Designing an antibody Fv against nitrogen regulatory protein P-II

Our target is P-II from the Terrabacteria group: MKKIEAIIRPIRLEIVKAALADAGITGMTASDVRGSGRPNEERSPFFRGSEYIIYLSPKLKLEVVVRDEDVDLAIEVILENARTGEEGDGKIFVLPIAGAERIRTGETGDAVL

Our starting Fv is: VH: QVQLVQSGAEVKKPGSSVKVSCKASGGSIGIDRISWVRQAPGQGLEWMGWIWRSFGLENYAQKFQGRVIITADESSNTAYMELNSLKSEDTAVYYCAKSTGYDPGDSSRSYAGILEIWGQGTMVTVSS VL: DIVLTQTPLSLPVSLGDQASISCRSSQSVPPSNDKFAPHWYLQKPGQSPKLLIYKTSNRYSGVPDRFSGSGSGTDFTLKISRVEAEDLGVYFCSQRSRGGRVTFGAGTKLELK

Backbone model:
């Protein structure tokens, strides 16, 4: 069991969501966040050695927990449907899950998926 | 242009191991996702497994589970396939193969299981 | 694992003939989910396999338009409208299962009569 955390463009949410569902991956959580990528460090000459400003822009965080066997499929679906080829497309992280339990029933592990 | 260049042919005895290398060159494409496929003389293609190194993922065909280890070294841009406990039926040409990600200049896209780029193959002969 | 059954196993032709190769899968591919759609490869004598068609019907870069792929469900077909000498060799279909395992068909040898 792994957690996939994808930071994507907000406008891409609906296509990524639909594509995940088409692949049989329906359990997901989305949140509106702010994020930055690699800052542009080129400055006009007036700002030599001055402020380093990080701008946080609107992003969408998509969280998907899947069985180990579905991790590669989920990553592929997100990459294909979130990518535009332009700077700011975001990132995907894969995190191990130490444990999972369904609050209502007490089911554990992959049974909660 | 991405190329996969494999190590040279090997002759092995039964019960030994072989480790075939596969180096990617010709661009910024790493060896992060690599598949291995073999072909016995006069036979069809047989998928052995793949890795996706950056995410710590791997998958092996049931036939090879426990005998095959696929690894990659990012610093040398080289993947490896090690096959242990060799038998005469392991005599085959061994191919590395990979897919590429989305290319904005090419509307075609590659997925896991689509093997776009193939190495030249490595003949492994297992005989007593 | 998926079983891919190719027919015929040998296909004798004359240059200029139309050729048709079948691949039948034990795994049905829904129309809405191309993640499990099959692919086609050509292996010429003494060469590595080369990708021809991906996801049922998409020609890979540099593949002539005399090659076409079609199919749905469990039945898939590769057609060559006019066989040329460079088309001779062994054709393999391939498919990915859920869980990321890959299967090849046994191959179809396209050869001169």
């Amino acid at each position: 069991m792994k957690k996939i955390e994808a930071i994507i463009r907000p406008i891409r949410l609906e296509i990524v969501k639909a594509a995940l569902a088409d692949a049989g991956i329906t359990g997901m959580t989305a949140s509106d966040v702010r994020g930055s990528g690699r800052p542009n460090e080129e400055r006009s000459p007036f700002f030599r050695g001055s402020e380093y400003i990080i701008y946080l822009s609107p992003k969408l965080k998509l969280e998907v927990v899947v069985r180990d066997e579905d991790v590669d499929l989920a990553i592929e679906v997100i990459l294909e449907n979130a990518r535009t080829g332009e700077e700011g497309d975001g990132k995907i992280f894969v995190l191990p899950i130490a444990g999972a339990e369904r609050i209502r029933t007490g089911e554990t592990g992959d049974a909660v998926l | 242009q991405v190329q996969l260049v494999q190590s040279g042919a090997e002759v092995k005895k039964p019960g030994s191991s072989v480790k075939v290398s596969c180096k990617a060159s010709g661009g910024s494409i790493g060896i992060d996702r690599i598949s291995w496929v073999r072909q016995a003389p006069g036979q069809g293609l047989e998928w052995m497994g793949w890795i996706w190194r950056s995410f710590g993922l791997e998958n092996y065909a049931q036939k090879f589970q426990g005998r095959v280890i696929i690894t990659a070294d990012e610093s040398s841009n080289t993947a490896y396939m090690e096959l242990n406990s060799l038998k005469s039926e392991d005599t085959a040409v061994y191919y590395c193969a990979k897919s590429t990600g989305y290319d904005p200049g090419d509307s075609s896209r590659s997925y896991a299981g689509i093997l776009e780029i193939w190495g030249q193959g490595t003949m492994v002969t297992v005989s007593s | 694992d998926i079983v891919l059954t190719q027919t015929p196993l040998s296909l004798p032709v004359s240059l200029g003939d139309q050729a048709s190769i079948s691949c039948r899968s034990s795994q049905s591919v829904p129309p809405s989910n191309d993640k499990f759609a099959p692919h086609w490869y050509l292996q010429k004598p003494g060469q590595s396999p080369k990708l021809l068609i991906y996801k049922t019907s998409n020609r890979y870069s540099g593949v002539p338009d005399r090659f076409s792929g079609s199919g749905s469900g469990t039945d898939f077909t590769l057609k060559i409208s006019r066989v040329e000498a460079e088309d001779l060799g062994v054709y393999f279909c391939s498919q990915r299962s859920r869980g990321g395992r890959v299967t090849f068909g046994a191959g179809t040898k396209l050869e001169l009569k």

The site is an acidic, mostly helical face running from Glu69 to Arg83, flanked by Asp22 and Ala23 and by the strand residues Ile92 and Val94. H: and L: mark the binder's heavy and light chains, each numbered sequentially; unprefixed residues are the target's. Every structure and binding effect here comes from computation, not experiment. We compare each mutant with the reference, the best design so far.

1. We begin with histidine in place of H:Phe55, which rests on Ile75 and Val94, and threonine in place of L:Gly100, which grazes Asp72. Incorporating them is predicted to reduce affinity. Threonine hydrogen-bonds to Asp72, but histidine loses Val94, perhaps being too small and polar for this hydrophobic patch.

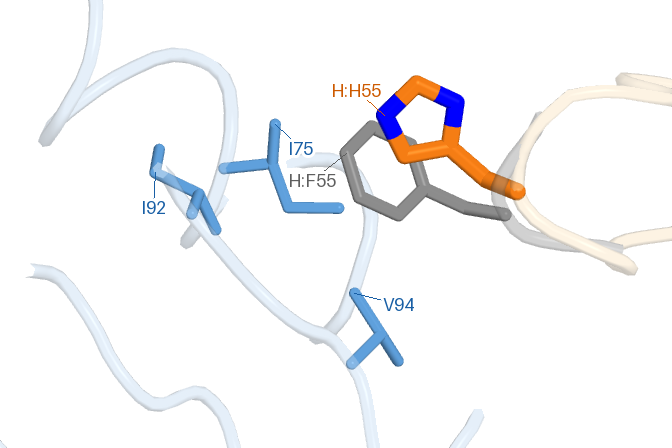
Histidine in place of H:Phe55 near Ile75, Ile92 and Val94, with the old side chain gray, the new orange and the target blue. Dashes in these pictures mark polar contacts in a single prediction; the text goes by what most predictions agree on, which may be fewer bonds.

2. Next come aspartate in place of H:Phe55 and methionine in place of H:Leu57, which lies against Val71 and Asp72. Predicted affinity is far lower than the reference's. No reliable binding arrangement emerges. A charge on the hydrophobic patch is a plausible cause, though methionine may contribute.

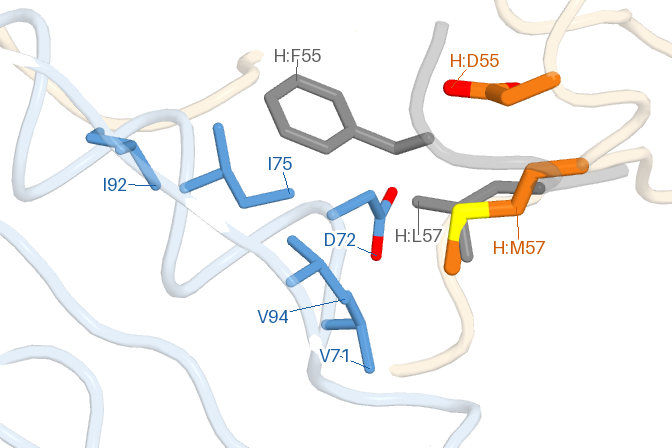
Aspartate at H:55 and methionine at H:57, overlaid on the earlier pose near Val71, Asp72, Ile75, Ile92 and Val94.

3. We put phenylalanine in place of H:Gly101, which brushes Arg83, and leucine in place of L:Arg96, which salt-bridges Asp72 and leans on Leu73. With these applied, modelled binding goes down sharply. Neither newcomer keeps a steady contact, and the lost charge pair probably matters.

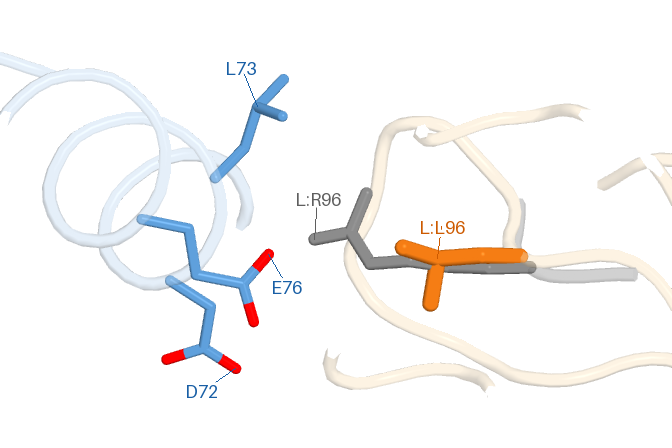
Leucine in place of L:Arg96, with Asp72, Leu73 and Glu76.

4. Now take tyrosine in place of H:Gly101, and isoleucine in place of H:Ala112, which touches Glu76. As a result, computed affinity increases, and this becomes the reference. Tyrosine finds no steady partner, but isoleucine packs against Glu76 and hydrogen-bonds to it through its own backbone. H:Ser107 and H:Tyr111 also gain contacts, suggesting that this CDR-H3 loop sits better on the helix.

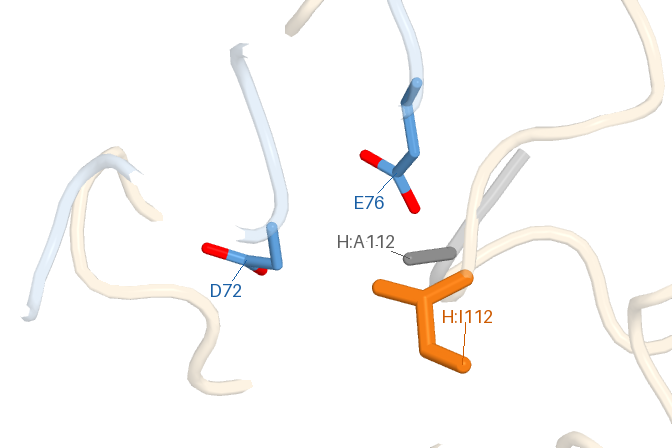
Isoleucine in place of H:Ala112, with Asp72 and Glu76.

5. Here we have glycine in place of H:Pro104, which has no steady contact, and serine in place of L:Gly100, beside Asp72. The pair is expected to improve binding, and we carry both forward. Serine hydrogen-bonds to Asp72, while H:Tyr101 now reaches Leu79 and Arg83. Glycine may free the loop to settle, but we cannot divide the credit.

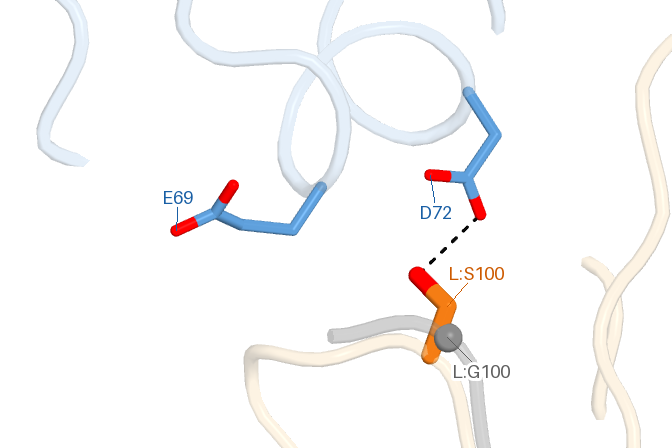
Serine in place of L:Gly100, with Glu69 and Asp72.

6. As for asparagine in place of H:Asp32, which has no steady target contact, the binder ends up binding better in the model, so the swap stays. Asparagine has no steady partner either, so contacts don't explain this. Removing a negative charge may ease repulsion from the acidic face.

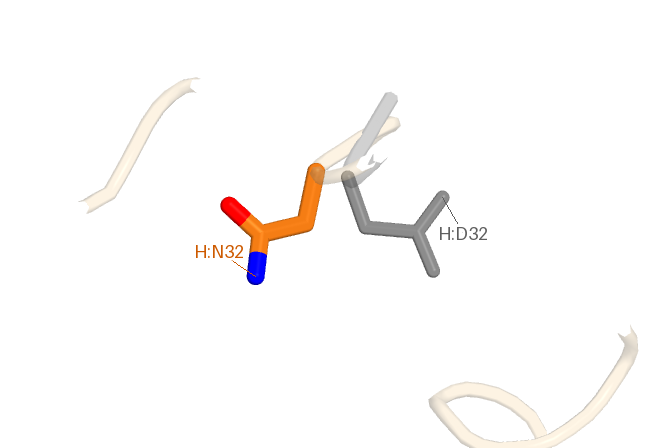
Asparagine in place of H:Asp32, with no target residue close enough to draw.

7. We try tyrosine in place of L:Arg96, which now bridges both Asp72 and Glu76 and touches Leu73. Incorporating it is predicted to reduce affinity. Tyrosine hydrogen-bonds to Asp72, but a neutral hydroxyl seems a poor substitute for a positive charge between two carboxylates.

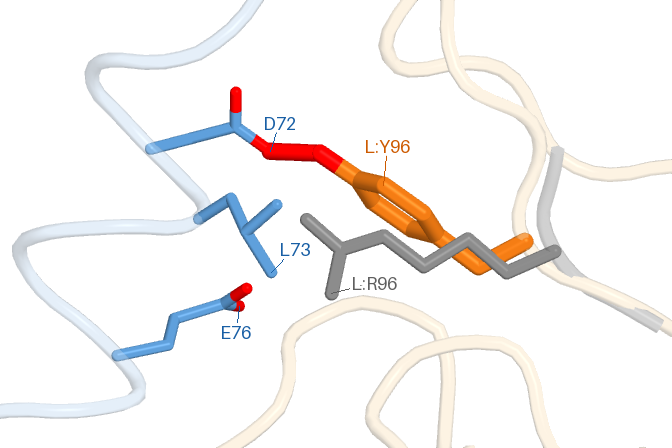
Tyrosine in place of L:Arg96, with Asp72, Leu73 and Glu76.

8. Consider tyrosine in place of H:Ser110, which only skims Glu76 and Glu80. Predicted affinity is similar, and the reference stands. The new ring meets Leu79 while H:Tyr101 loses it, apparently trading one contact for another.

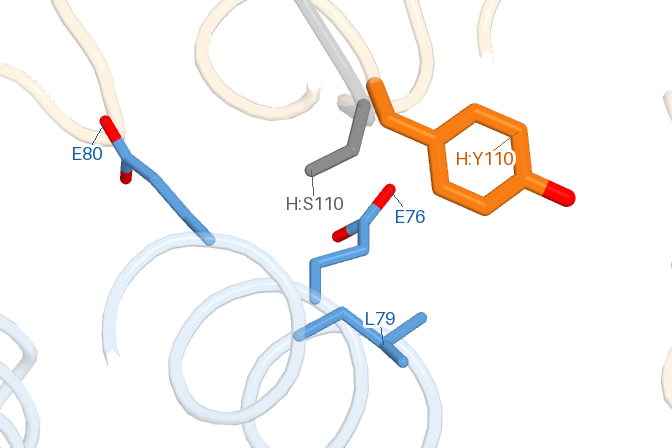
Tyrosine in place of H:Ser110, with Glu76, Leu79 and Glu80.

9. We put histidine in place of both H:Trp50, which lies against Asp72, and L:Arg96, the partner of Asp72 and Glu76. With these applied, modelled binding goes down. H:His50 hardly reaches Asp72, and L:His96 holds nothing steadily. Histidine, shorter than arginine and mostly neutral, probably cannot replace those salt bridges, though losing tryptophan may also cost something.

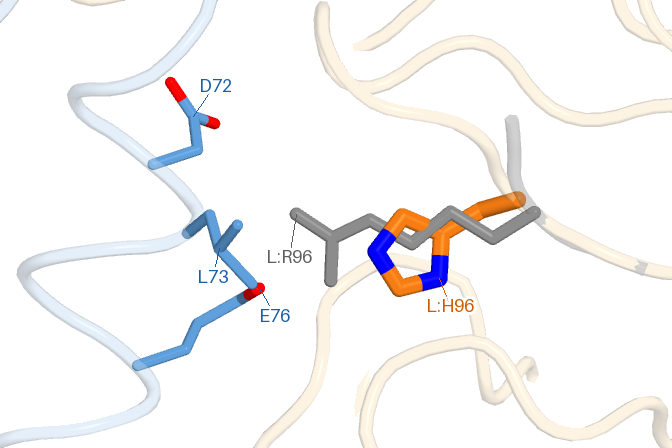
Histidine in place of L:Arg96, with Asp72, Leu73 and Glu76.

10. H:Tyr111 lies across Glu76, Val77 and Glu80 and hydrogen-bonds to Glu80, while L:Phe36 touches Leu73. We put phenylalanine in place of the first and isoleucine in place of the second. As a result, computed affinity decreases. Phenylalanine keeps the packing but lacks the hydrogen bond, and isoleucine loses Leu73. Either loss could be responsible.

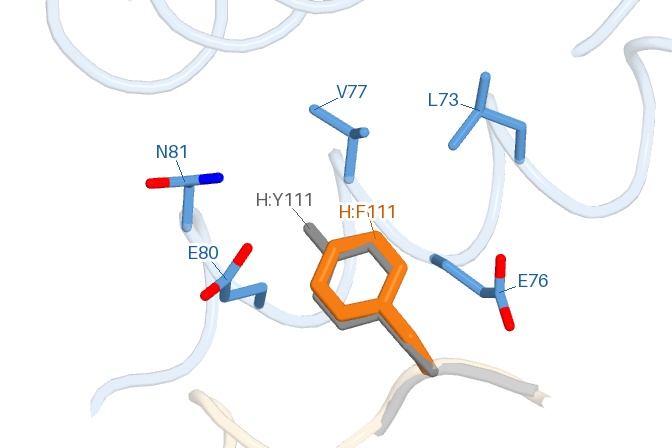
Phenylalanine in place of H:Tyr111, with Glu76, Val77 and Glu80.

11. Next are proline in place of H:Tyr111 and histidine in place of H:Ile112, whose backbone bonds to Glu76. These swaps are expected to weaken binding. Proline touches only Glu76, histidine has no steady contact, and H:Ser107 leaves Glu80. The loop's hold on the helix appears to loosen.

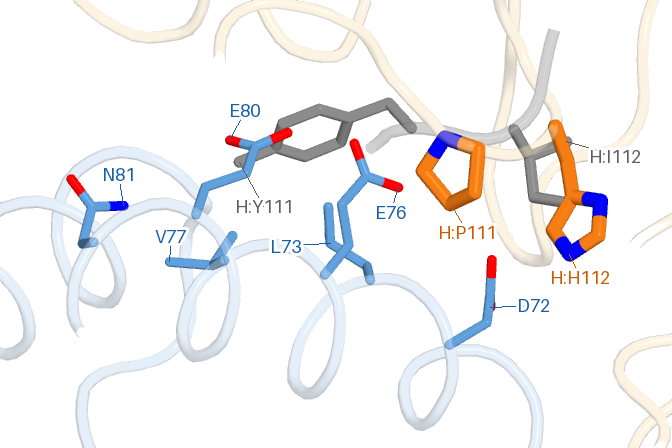
Proline at H:111 and histidine at H:112, with Glu76, Val77 and Glu80.

12. We take aspartate in place of L:Asn33, which hydrogen-bonds to the Asp22 backbone, and arginine in place of L:Lys55, which salt-bridges Glu80. As for this mutant, it ends up binding about as well in the model, and we keep the reference. Aspartate touches Asp22 without the hydrogen bond. Arginine preserves the salt bridge, suggesting that either positive side chain can serve.

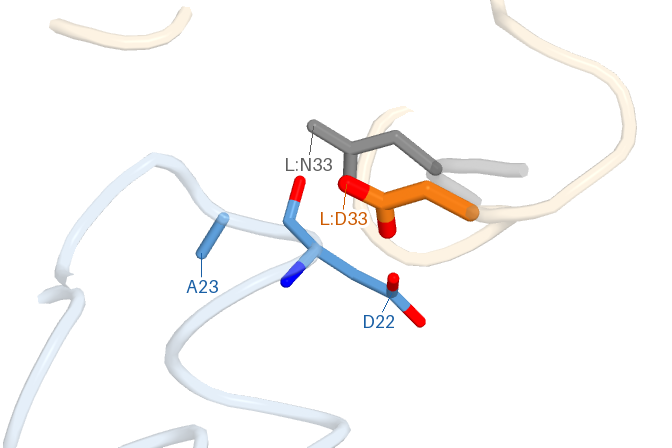
Aspartate in place of L:Asn33, with Asp22 and Ala23.

13. We put isoleucine in place of H:Tyr111, the ring spanning Glu76, Val77 and Glu80. Incorporating it is predicted to reduce affinity. Only the Glu76 contact survives. This lone swap points to tyrosine itself, probably its reach and hydroxyl, which fits the phenylalanine and proline mutants too.

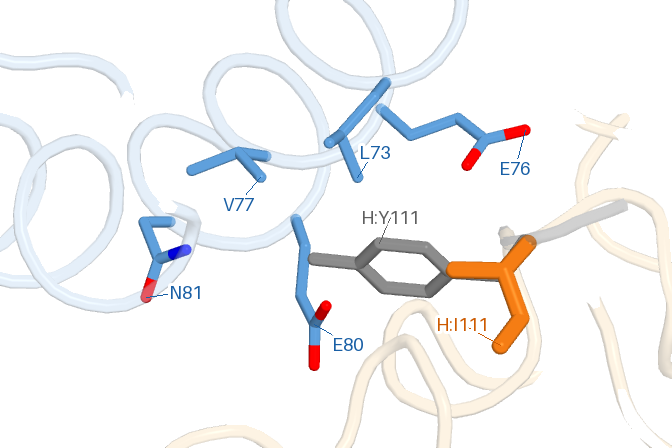
Isoleucine in place of H:Tyr111, with Glu76, Val77 and Glu80.

14. We try histidine in place of H:Tyr102, which grazes Leu79, and tyrosine in place of L:Lys35, which lies on Leu73 and Val77. Predicted affinity is similar, so neither is kept. Tyrosine retains both contacts and adds Asp22 and Ala23, while histidine has no steady partner and H:Gly105 loses its backbone bond to Arg83. Gains and losses may cancel.

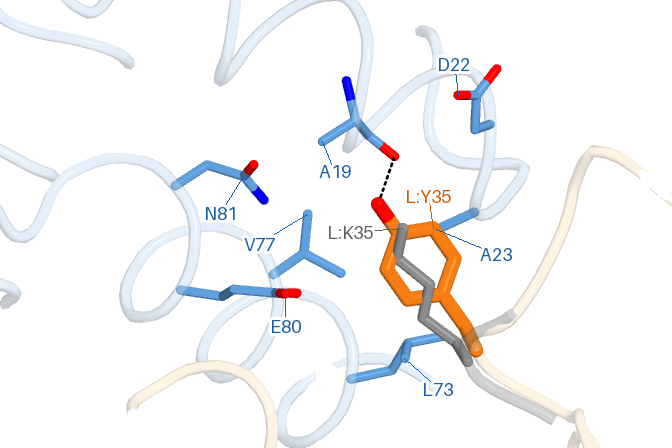
Tyrosine in place of L:Lys35, with Asp22, Ala23, Leu73 and Val77.

The best design is mutant 6, carrying H:Asn32, H:Tyr101, H:Gly104, H:Ile112 and L:Ser100. Its interface is confidently modelled, and it is predicted to bind far better than the start.

Its sequence is: VH: QVQLVQSGAEVKKPGSSVKVSCKASGGSIGINRISWVRQAPGQGLEWMGWIWRSFGLENYAQKFQGRVIITADESSNTAYMELNSLKSEDTAVYYCAKSTYYDGGDSSRSYIGILEIWGQGTMVTVSS VL: DIVLTQTPLSLPVSLGDQASISCRSSQSVPPSNDKFAPHWYLQKPGQSPKLLIYKTSNRYSGVPDRFSGSGSGTDFTLKISRVEAEDLGVYFCSQRSRGSRVTFGAGTKLELK

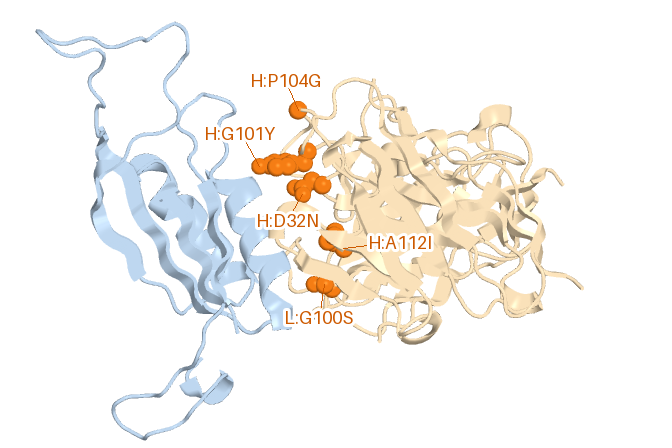
The final complex, with the target pale blue, the binder pale orange and the changed side chains as orange spheres.

So what does this target want? The predictions favor positive side chains facing its carboxylates, with L:Arg96 between Asp72 and Glu76, H:Arg33 at Glu76, and lysine or arginine at L:55 for Glu80. They favor tyrosine at H:111, lying along the helix and bonding to Glu80. The best design also offers Asp72 a hydroxyl from L:Ser100 and covers hydrophobic ground with rings: H:Phe55 on Ile75, Ile92 and Val94, H:Trp52 on Ile75 and Leu79, and H:Tyr101 on Leu79.

The predictions argue against neutral residues at L:96, smaller ones at H:111 and aspartate at H:32. Polar residues at H:55 also look unfavorable, though they appear only alongside other swaps.